Minibinder variants against a Chloroflexota sigma-70 region 2 domain

The binder covered a mostly helical surface of an RNA polymerase sigma-70 region 2 domain-containing protein from unclassified Chloroflexota. Tryptophans, phenylalanines and small aliphatic residues lined this surface, with charged side chains around its edges. All structures and binding changes described here were computational predictions, not experimental observations.

Target sequence: MTSLALDSASIASTVERAIAGDEFAFARIVAAYHLDLVRVAFVVCGDEGLAEDAAQAAWWIAWRKLPTLRDHDRVKPWLVAVAANEARKLIKREHRHGVVELKVAADPSSEADCAGAIDHVDLANALRHLKPEDRALVALRYAADLDSTELAPVLGISPSGVRTRLSRLLDRLRKELGDD

Starting binder, 67 residues: MSPEEYILIHIRGQPAPFTGDAESLIALLDRVIDSPDLSPELRRAFRRFKRYVERKAEEEEEDEDED

Structure prediction before any mutation:
């Protein structure tokens, strides 16, 4: 089986090996988390190309700054937060030049008899109305599946503060989805 | 980190800066891209990342030359 596989019991040791110069340890981290970075970035920016660009920028930052990570067990929260931040930078630049729209194209499966596709389009529209910072928080919680304890250090607030902020964002999303 | 790795880092007295240079990363990515058992999606991601790193290395060289 793959030399790039990452065992969950060894994430901190893989980070330590990468810092110590193990050639493939960094690549194992990339293989393990690349999809999470792209998914988080896509929720923030709504464009597949920009999401991939944000993920690549995040990996370049990670290559240069991995030794600055104080808790090696928390590399995933750190990586996806970097990707969300890079996506925010990209959408801010693109927003000044016109628009970055979420890619919620009508497709055959999104016809009226597909309730899931309809909900997906409505959610993407509601997300577009959030500030990029708030979209990033939603992405980190639901696309990267970080809990409030994992999010707290990333946001610089308490876990209860994270839960309160997420609750307010969810209420705003529910209101927007139900105001029709 | 294992106890042996921790002791080795502290005995050497080196700061632990991961050098993070583009040439080392490009060399690593070349070897990774050729790895068997790599999914098509991951192989594409590593190729795009290599091209990204190459552009960043060129941009940094241009910035240094400007000074």
């Amino acid at each position: 089986m793959t030399s790039l596989a990452l065992d969950s019991a060894s994430i901190a040791s893989t980070v330590e090996r990468a810092i110590a110069g193990d050639e493939f340890a960094f690549a194992r981290i990339v293989a393990a988390y690349h999809l999470d970075l792209v998914r988080v970035a896509f929720v923030v920016c709504g464009d597949e190309g920009l999401a991939e660009d944000a993920a690549q920028a995040a990996w370049w930052i990670a290559w240069r700054k991995l030794p600055t990570l104080r808790d090696h067990d928390r590399v995933k929260p750190w990586l996806v937060a970097v990707a969300a931040n890079e996506a925010r930078k990209l959408i801010k630049r693109e927003h000044r030049h016109g628009v970055v729209e979420l890619k919620v194209a009508a497709d055959p499966s999104s016809e009226a008899d597909c309730a899931g596709a309809i909900d997906h389009v409505d959610l993407a529209n509601a997300l577009r109305h959030l500030k990029p910072e708030d979209r990033a928080l939603v992405a980190l919680r639901y696309a990267a599946d970080l809990d409030s304890t994992e999010l707290a250090p990333v946001l610089g607030i308490s876990p209860s503060g994270v839960r309160t902020r997420l609750s307010r964002l969810l209420d705003r999303l529910r209101k927007e989805l139900g105001d029709d | 980190m294992s106890p042996e790795e921790y002791i080795l880092i502290h005995i050497r007295g080196q700061p632990a800066p991961f050098t993070g240079d583009a040439e080392s990363l490009i060399a690593l990515l070349d070897r990774v891209i050729d790895s068997p058992d790599l999914s098509p999606e991951l192989r594409r991601a590593f190729r795009r990342f290599k091209r990204y790193v190459e552009r960043k290395a060129e941009e940094e060289e241009e910035d240094e030359d400007e000074d």

The starting design met the target mainly through its second and third helices and the loop preceding the second. Every replacement was made in the binder, and each variant was compared with its parent, the best design up to that point.

1. p.Phe49Ile + p.Val53Ala was predicted to improve binding. In the third helix, Phe49 had rested against target Gln56, Trp59 and Trp60; Ile49 kept Trp59 and reached Val30, while Ala53 still touched Trp60. Smaller side chains may have let the helix settle better, though neither was tested alone. This variant became the parent.

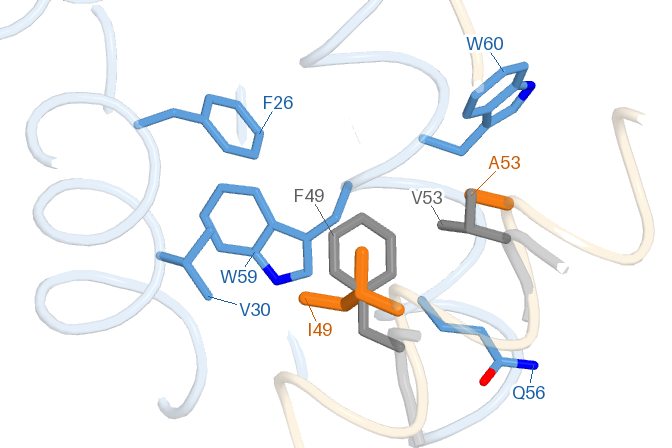
p.Phe49Ile + p.Val53Ala near target Val30, Trp59 and Trp60, with old side chains gray, new ones orange and target residues blue. These views use one predicted model apiece and draw its polar contacts as dashes; some don't hold up in repeat predictions, and the text doesn't count them.

2. p.Ile11Leu + p.Ile49Leu was predicted to impair binding. Loop position 11 made no lasting contact with either side chain. Leu49 gained a backbone hydrogen bond with target Gln56 but lost Val30, and binder Ala53 left target Trp60. Isoleucine's branching, closer to the backbone, may have fitted better. The parent was kept.

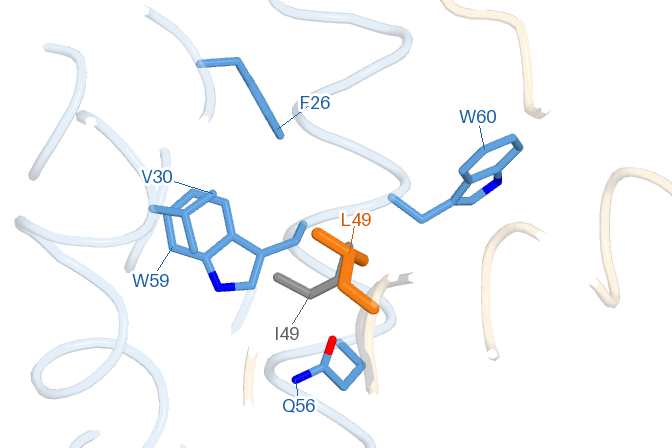
p.Ile49Leu with target Val30, Gln56 and Trp59.

3. For p.Leu25Tyr + p.Arg31Tyr + p.Pro36Leu, the prediction was impaired binding. In the second helix, Tyr25 kept leucine's contacts with target Phe26, Trp60 and Trp63, but uncharged Tyr31 exchanged a salt bridge to target Glu23 for contact with Phe24. Loop residue Leu36 reached target Leu4 and Phe24, apparently without making up the loss. None was retained.

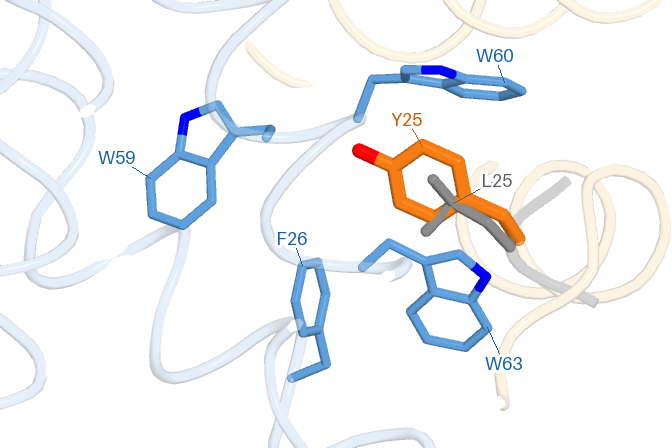
p.Leu25Tyr among target Phe26, Trp60 and Trp63.

4. p.Leu25Gln + p.Tyr52Arg + p.Lys56Gln was predicted to impair binding severely, and was dropped. No reliable complex emerged. All three original residues had touched target Trp60, so polar groups in place of Leu25 and the Tyr52 ring plausibly disrupted the packing around it.

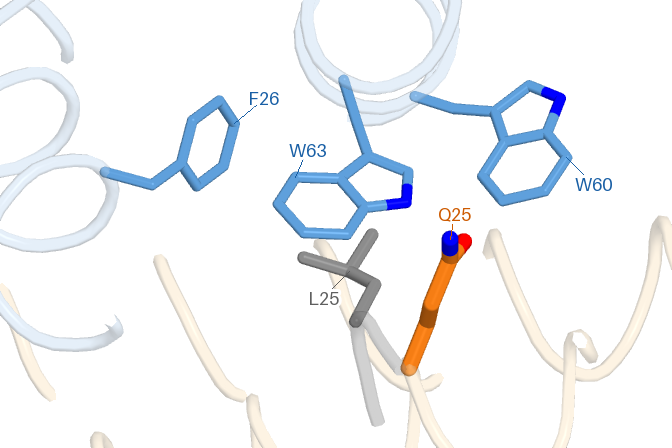
p.Leu25Gln overlaid on the parent's pose, with target Phe26, Trp60 and Trp63.

5. p.Pro17Tyr + p.Gly20Asp + p.Ala45Lys was also set aside, with binding predicted to be greatly impaired. The binder's placement became uncertain. In the loop, Pro17 had lacked a stable contact and Gly20 had grazed target Trp63 and Arg64; in the third helix, Ala45 had sat against target His34. Altered loop geometry or crowding by lysine could have been responsible.

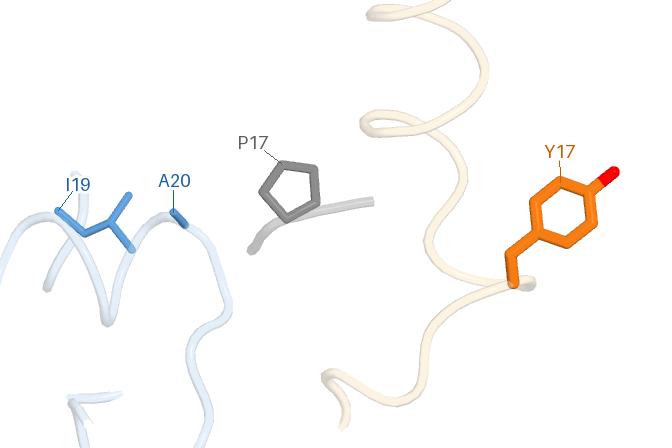
p.Pro17Tyr overlaid on the parent's pose, near target Ile19 and Ala20.

6. On its own, p.Ala45Asp was predicted to impair binding. Aspartate still touched target His34 but brought a negative charge close to target Glu52, which lost its contact with binder Arg48. Repulsion was a likely cause, and alanine stayed.

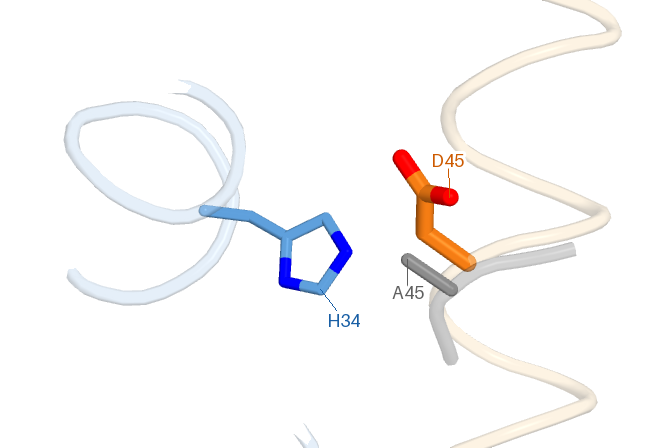
p.Ala45Asp beside target His34.

7. p.Phe18Ala was predicted to improve binding and was carried forward. The loop phenylalanine had lain against target Ile19, Trp63 and Pro67, whereas alanine made no persistent contact. The binder shifted, but the contacts did not explain the gain.

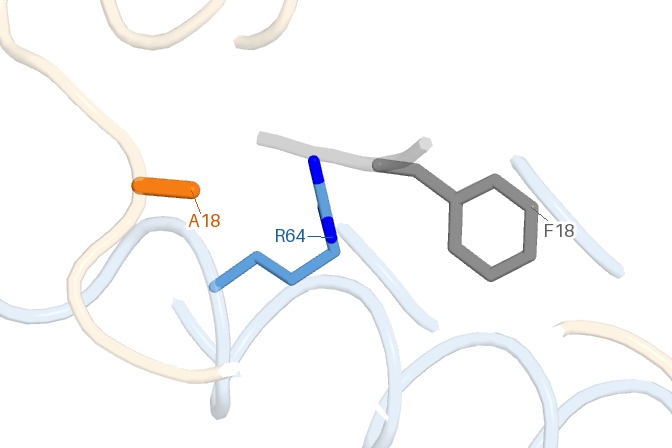
p.Phe18Ala near target Arg64, with the old binder overlaid on the new pose.

8. p.Leu25Met + p.Lys56His strongly impaired predicted binding, leaving the parent unchanged. Met25 still met target Phe26, Trp60 and Trp63, and His56 still met Trp60, while binder Arg48 moved its salt bridge from target Asp53 to Glu52. Such similar contacts offered little explanation for so large a change.

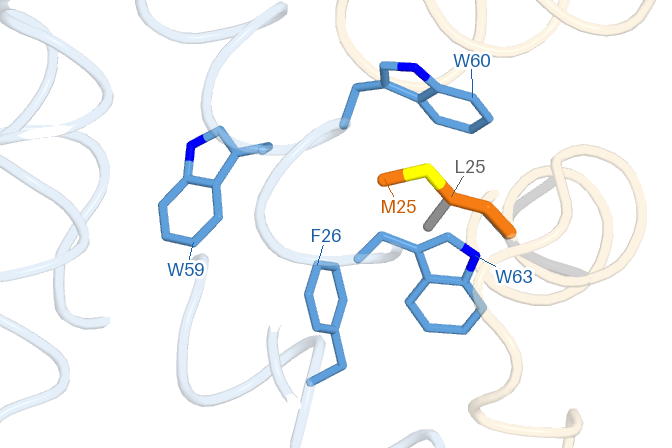
p.Leu25Met with target Phe26, Trp60 and Trp63.

9. p.Ala16Ile + p.Ile49Leu was predicted to impair binding and was not kept. Ile16 only brushed target Pro67 and Thr68 from the loop. As in variant 2, Leu49 gained a backbone hydrogen bond with target Gln56 but lost Val30, and binder Ala53 lost target Trp60. The repetition pointed to leucine as the cause.

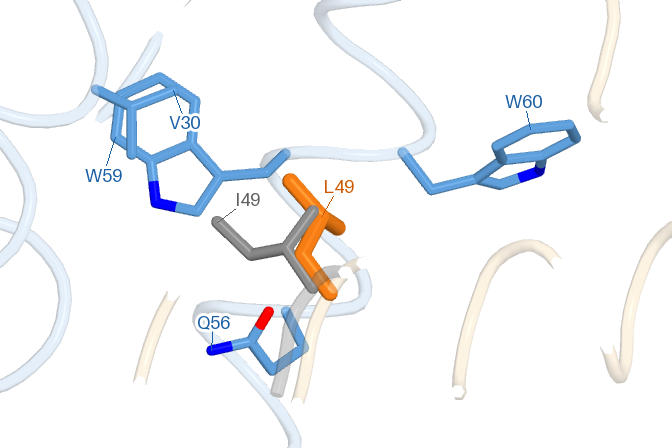
p.Ile49Leu beside target Val30, Trp59 and Trp60.

10. With p.Ile7Leu + p.Phe46Leu + p.Arg48Asp, binding was predicted to be impaired. Position 7, in the first helix, stayed clear of the target. In the third helix, Leu46 kept target Ala27 and Val30 but lost Leu4. Asp48 forfeited the salt bridge to target Asp53 and sat near Glu52, a probable charge mismatch. The parent stood.

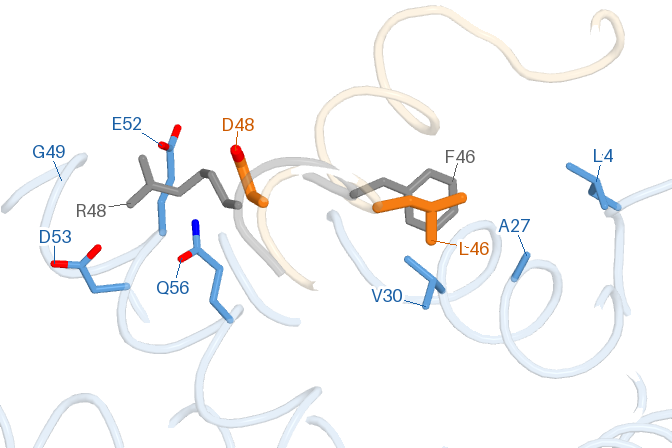
p.Phe46Leu + p.Arg48Asp with target Leu4, Val30, Glu52 and Asp53.

11. p.Ile7Leu + p.Gln14His + p.Arg48Ile was predicted to impair binding sharply and was discarded. No dependable pose was found. Binder positions 7 and 14 had made no regular target contact, so suspicion fell on losing Arg48's positive charge beside target Glu52 and Asp53.

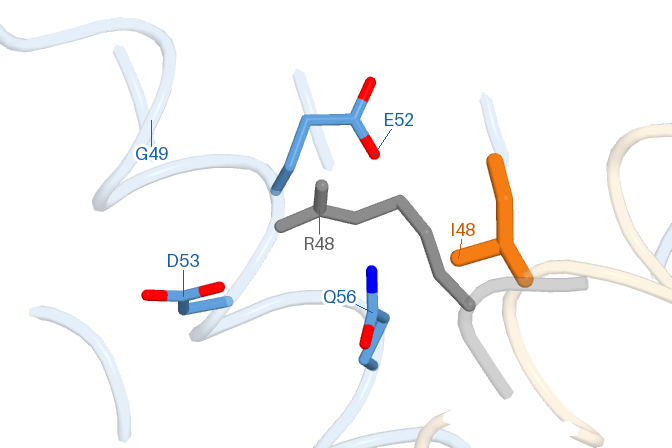
p.Arg48Ile facing target Glu52 and Asp53.

12. A large impairment of binding was predicted for p.Ser35Thr + p.Phe46Val + p.Ala53Glu, which was not adopted. Its bound arrangement was unresolved. Loop residue Ser35 had made no stable contact, but valine shortened the side chain that had spanned target Leu4, Ala27 and Val30, and glutamate added bulk and charge where alanine had met Trp60. Either could have mattered.

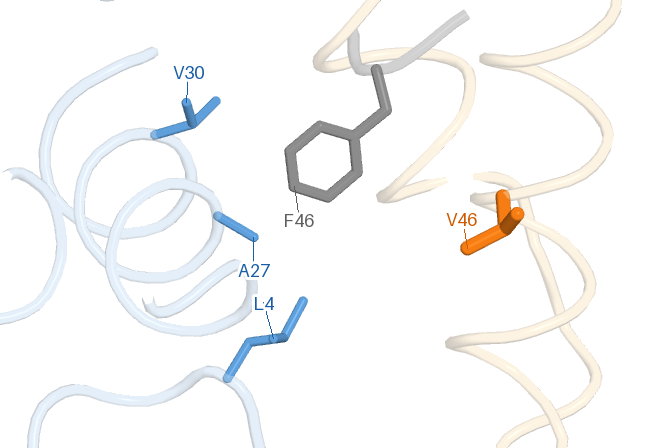
p.Phe46Val overlaid on the parent's pose, with target Leu4, Ala27 and Val30.

13. p.Leu25Ala + p.Asp37Ser was predicted to impair binding heavily, so the parent remained. The binder could not be placed with confidence. Loop residue Asp37 had only skimmed the target's N-terminus, making the likelier problem a gap where Leu25 had filled the space among target Phe26, Trp60 and Trp63.

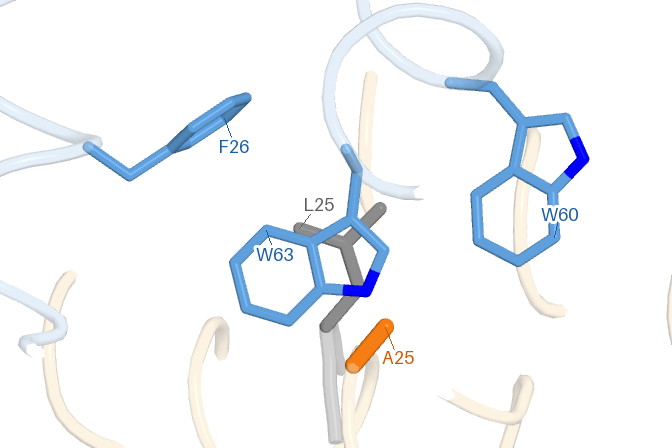
p.Leu25Ala with target Phe26, Trp60 and Trp63.

14. The single replacement p.Leu28Met was predicted to impair binding. In the second helix, leucine had touched target Glu23 and Trp63; methionine met Phe26 instead, and binder Ile49 lost target Gln56. The unbranched, flexible chain may have filled the site less well. Leucine was retained.

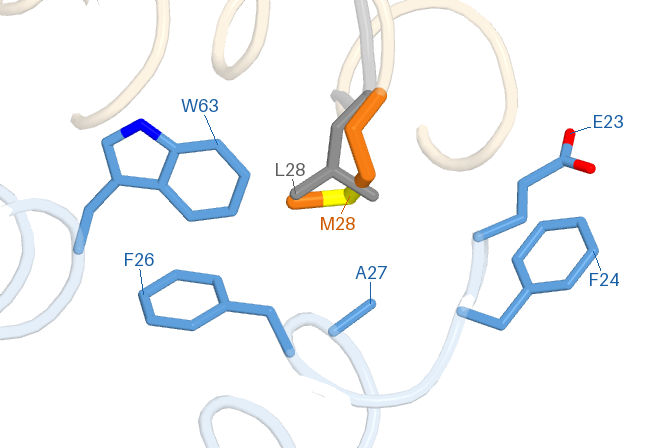
p.Leu28Met near target Glu23, Phe26 and Trp63.

15. p.Pro3Arg + p.Val32Ala + p.Ser35Val was predicted to improve binding, giving a new parent. Position 3 remained away from the target, and Ala32 loosened the second helix's contact with target Phe24 and Ala27. Val35, unlike serine, nestled against target Thr2 and Phe24, while binder Ser24 reached target Trp63. The new hydrophobic contact may have helped, but no replacement was isolated.

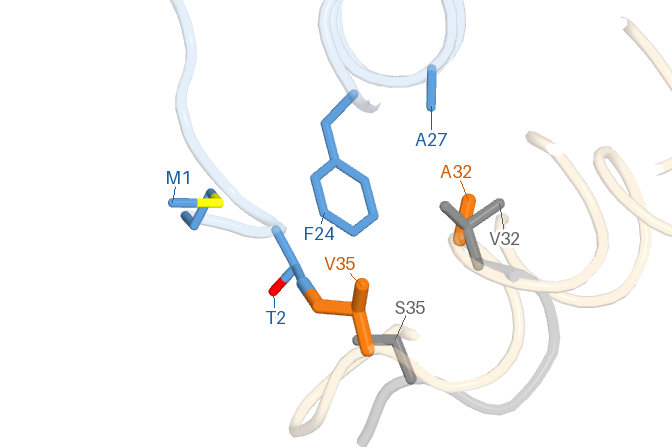
p.Val32Ala + p.Ser35Val with target Thr2, Phe24 and Ala27.

16. p.Leu42Phe was predicted to impair binding markedly and was not carried on. The third-helix leucine had rested on target Ala31; phenylalanine kept that contact and added target Leu35, but the binder shifted. The ring was possibly too bulky for this spot.

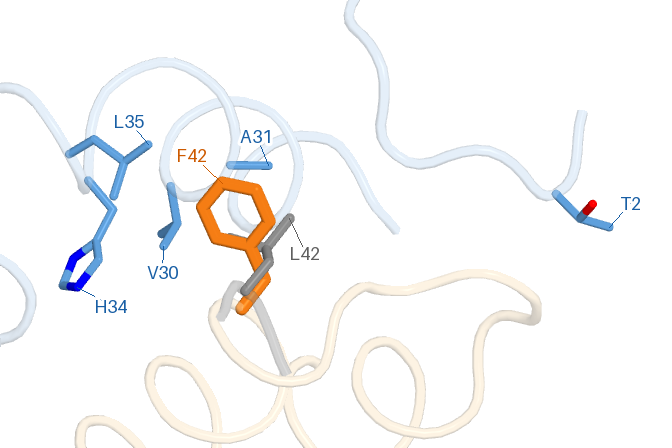
p.Leu42Phe beside target Ala31, His34 and Leu35.

17. p.Ala53Leu alone was predicted to impair binding drastically, and alanine was kept. No trustworthy complex was obtained. Ala53 had lain directly against target Trp60, and leucine probably lacked room there, consistent with the glutamate result in variant 12.

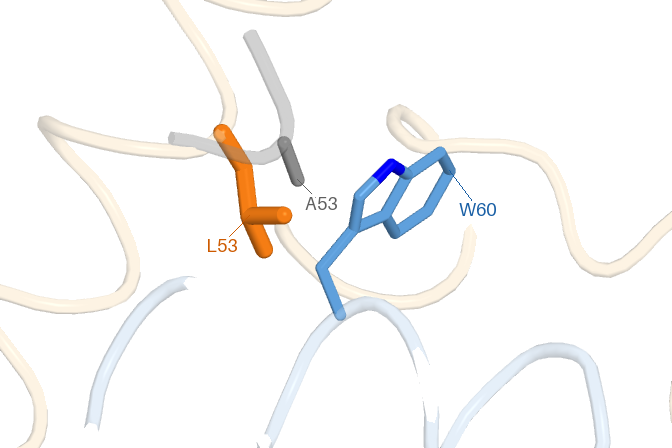
p.Ala53Leu next to target Trp60.

18. p.Ile9Ala + p.Pro15Phe + p.Ala16Ile was predicted to impair binding and was left out. None of the new loop residues held a target contact, whereas Ile9 had grazed target Thr68, and Ala16 both Lys65 and Thr68. Binder Thr19 moved from target Pro67 to Ile19 and Trp63, suggesting a less favorable loop arrangement.

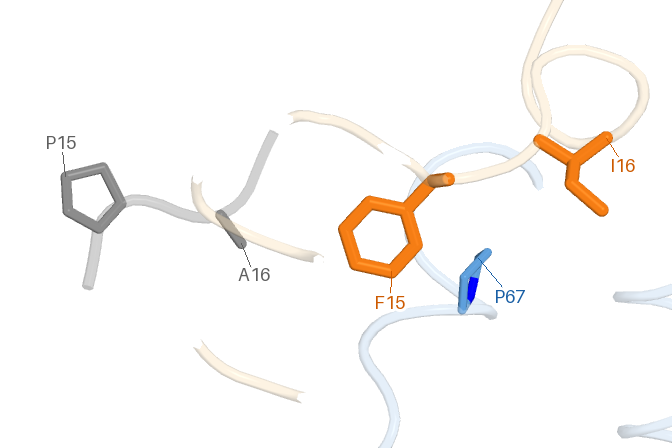
p.Pro15Phe + p.Ala16Ile near target Pro67, with the old binder overlaid on the new pose.

The best design overall was variant 15, carrying p.Pro3Arg + p.Phe18Ala + p.Val32Ala + p.Ser35Val + p.Phe49Ile + p.Ala53 in place of valine. It was predicted to bind far better than the starting design, through a confidently modelled interface.

Final binder: MSREEYILIHIRGQPAPATGDAESLIALLDRAIDVPDLSPELRRAFRRIKRYAERKAEEEEEDEDED

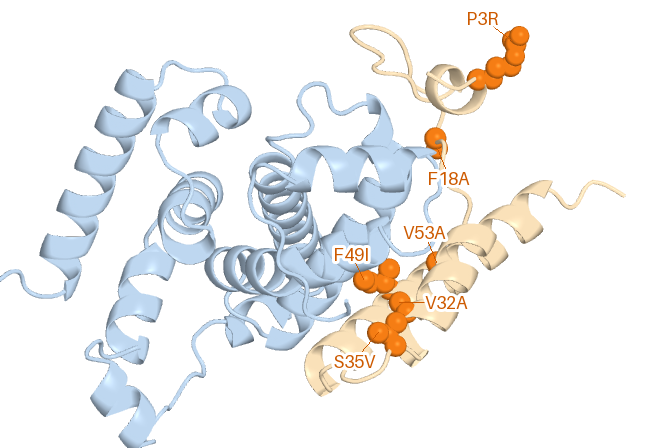
The final complex, with the target pale blue, the binder pale orange and side chains that differ from the start as orange spheres.

Against this target, the predictions favored closely fitted hydrophobic side chains. Binder Leu25 and Leu28 covered target Phe26 and Trp63, while binder Leu25, Tyr52, Ala53 and Lys56 surrounded target Trp60. Binder Ile49 spanned target Val30 and Trp59, Phe46 covered target Ala27 and Val30, and Val35 met target Thr2 and Phe24. At the edges, binder Arg31 and Arg48 faced target Glu23 and Glu52, and binder Glu60 paired with target Arg64. Many of these preferences rested on combined replacements or on contacts alone.

Single replacements gave the clearest guidance: the predictions favored alanine at binder positions 18, 45 and 53, and leucine at 28 and 42. They disfavored extra bulk at 42 or 53 and negative charge near target Glu52. Less directly, they argued against replacing Leu25, removing Arg48's charge or exchanging Ile49 for leucine.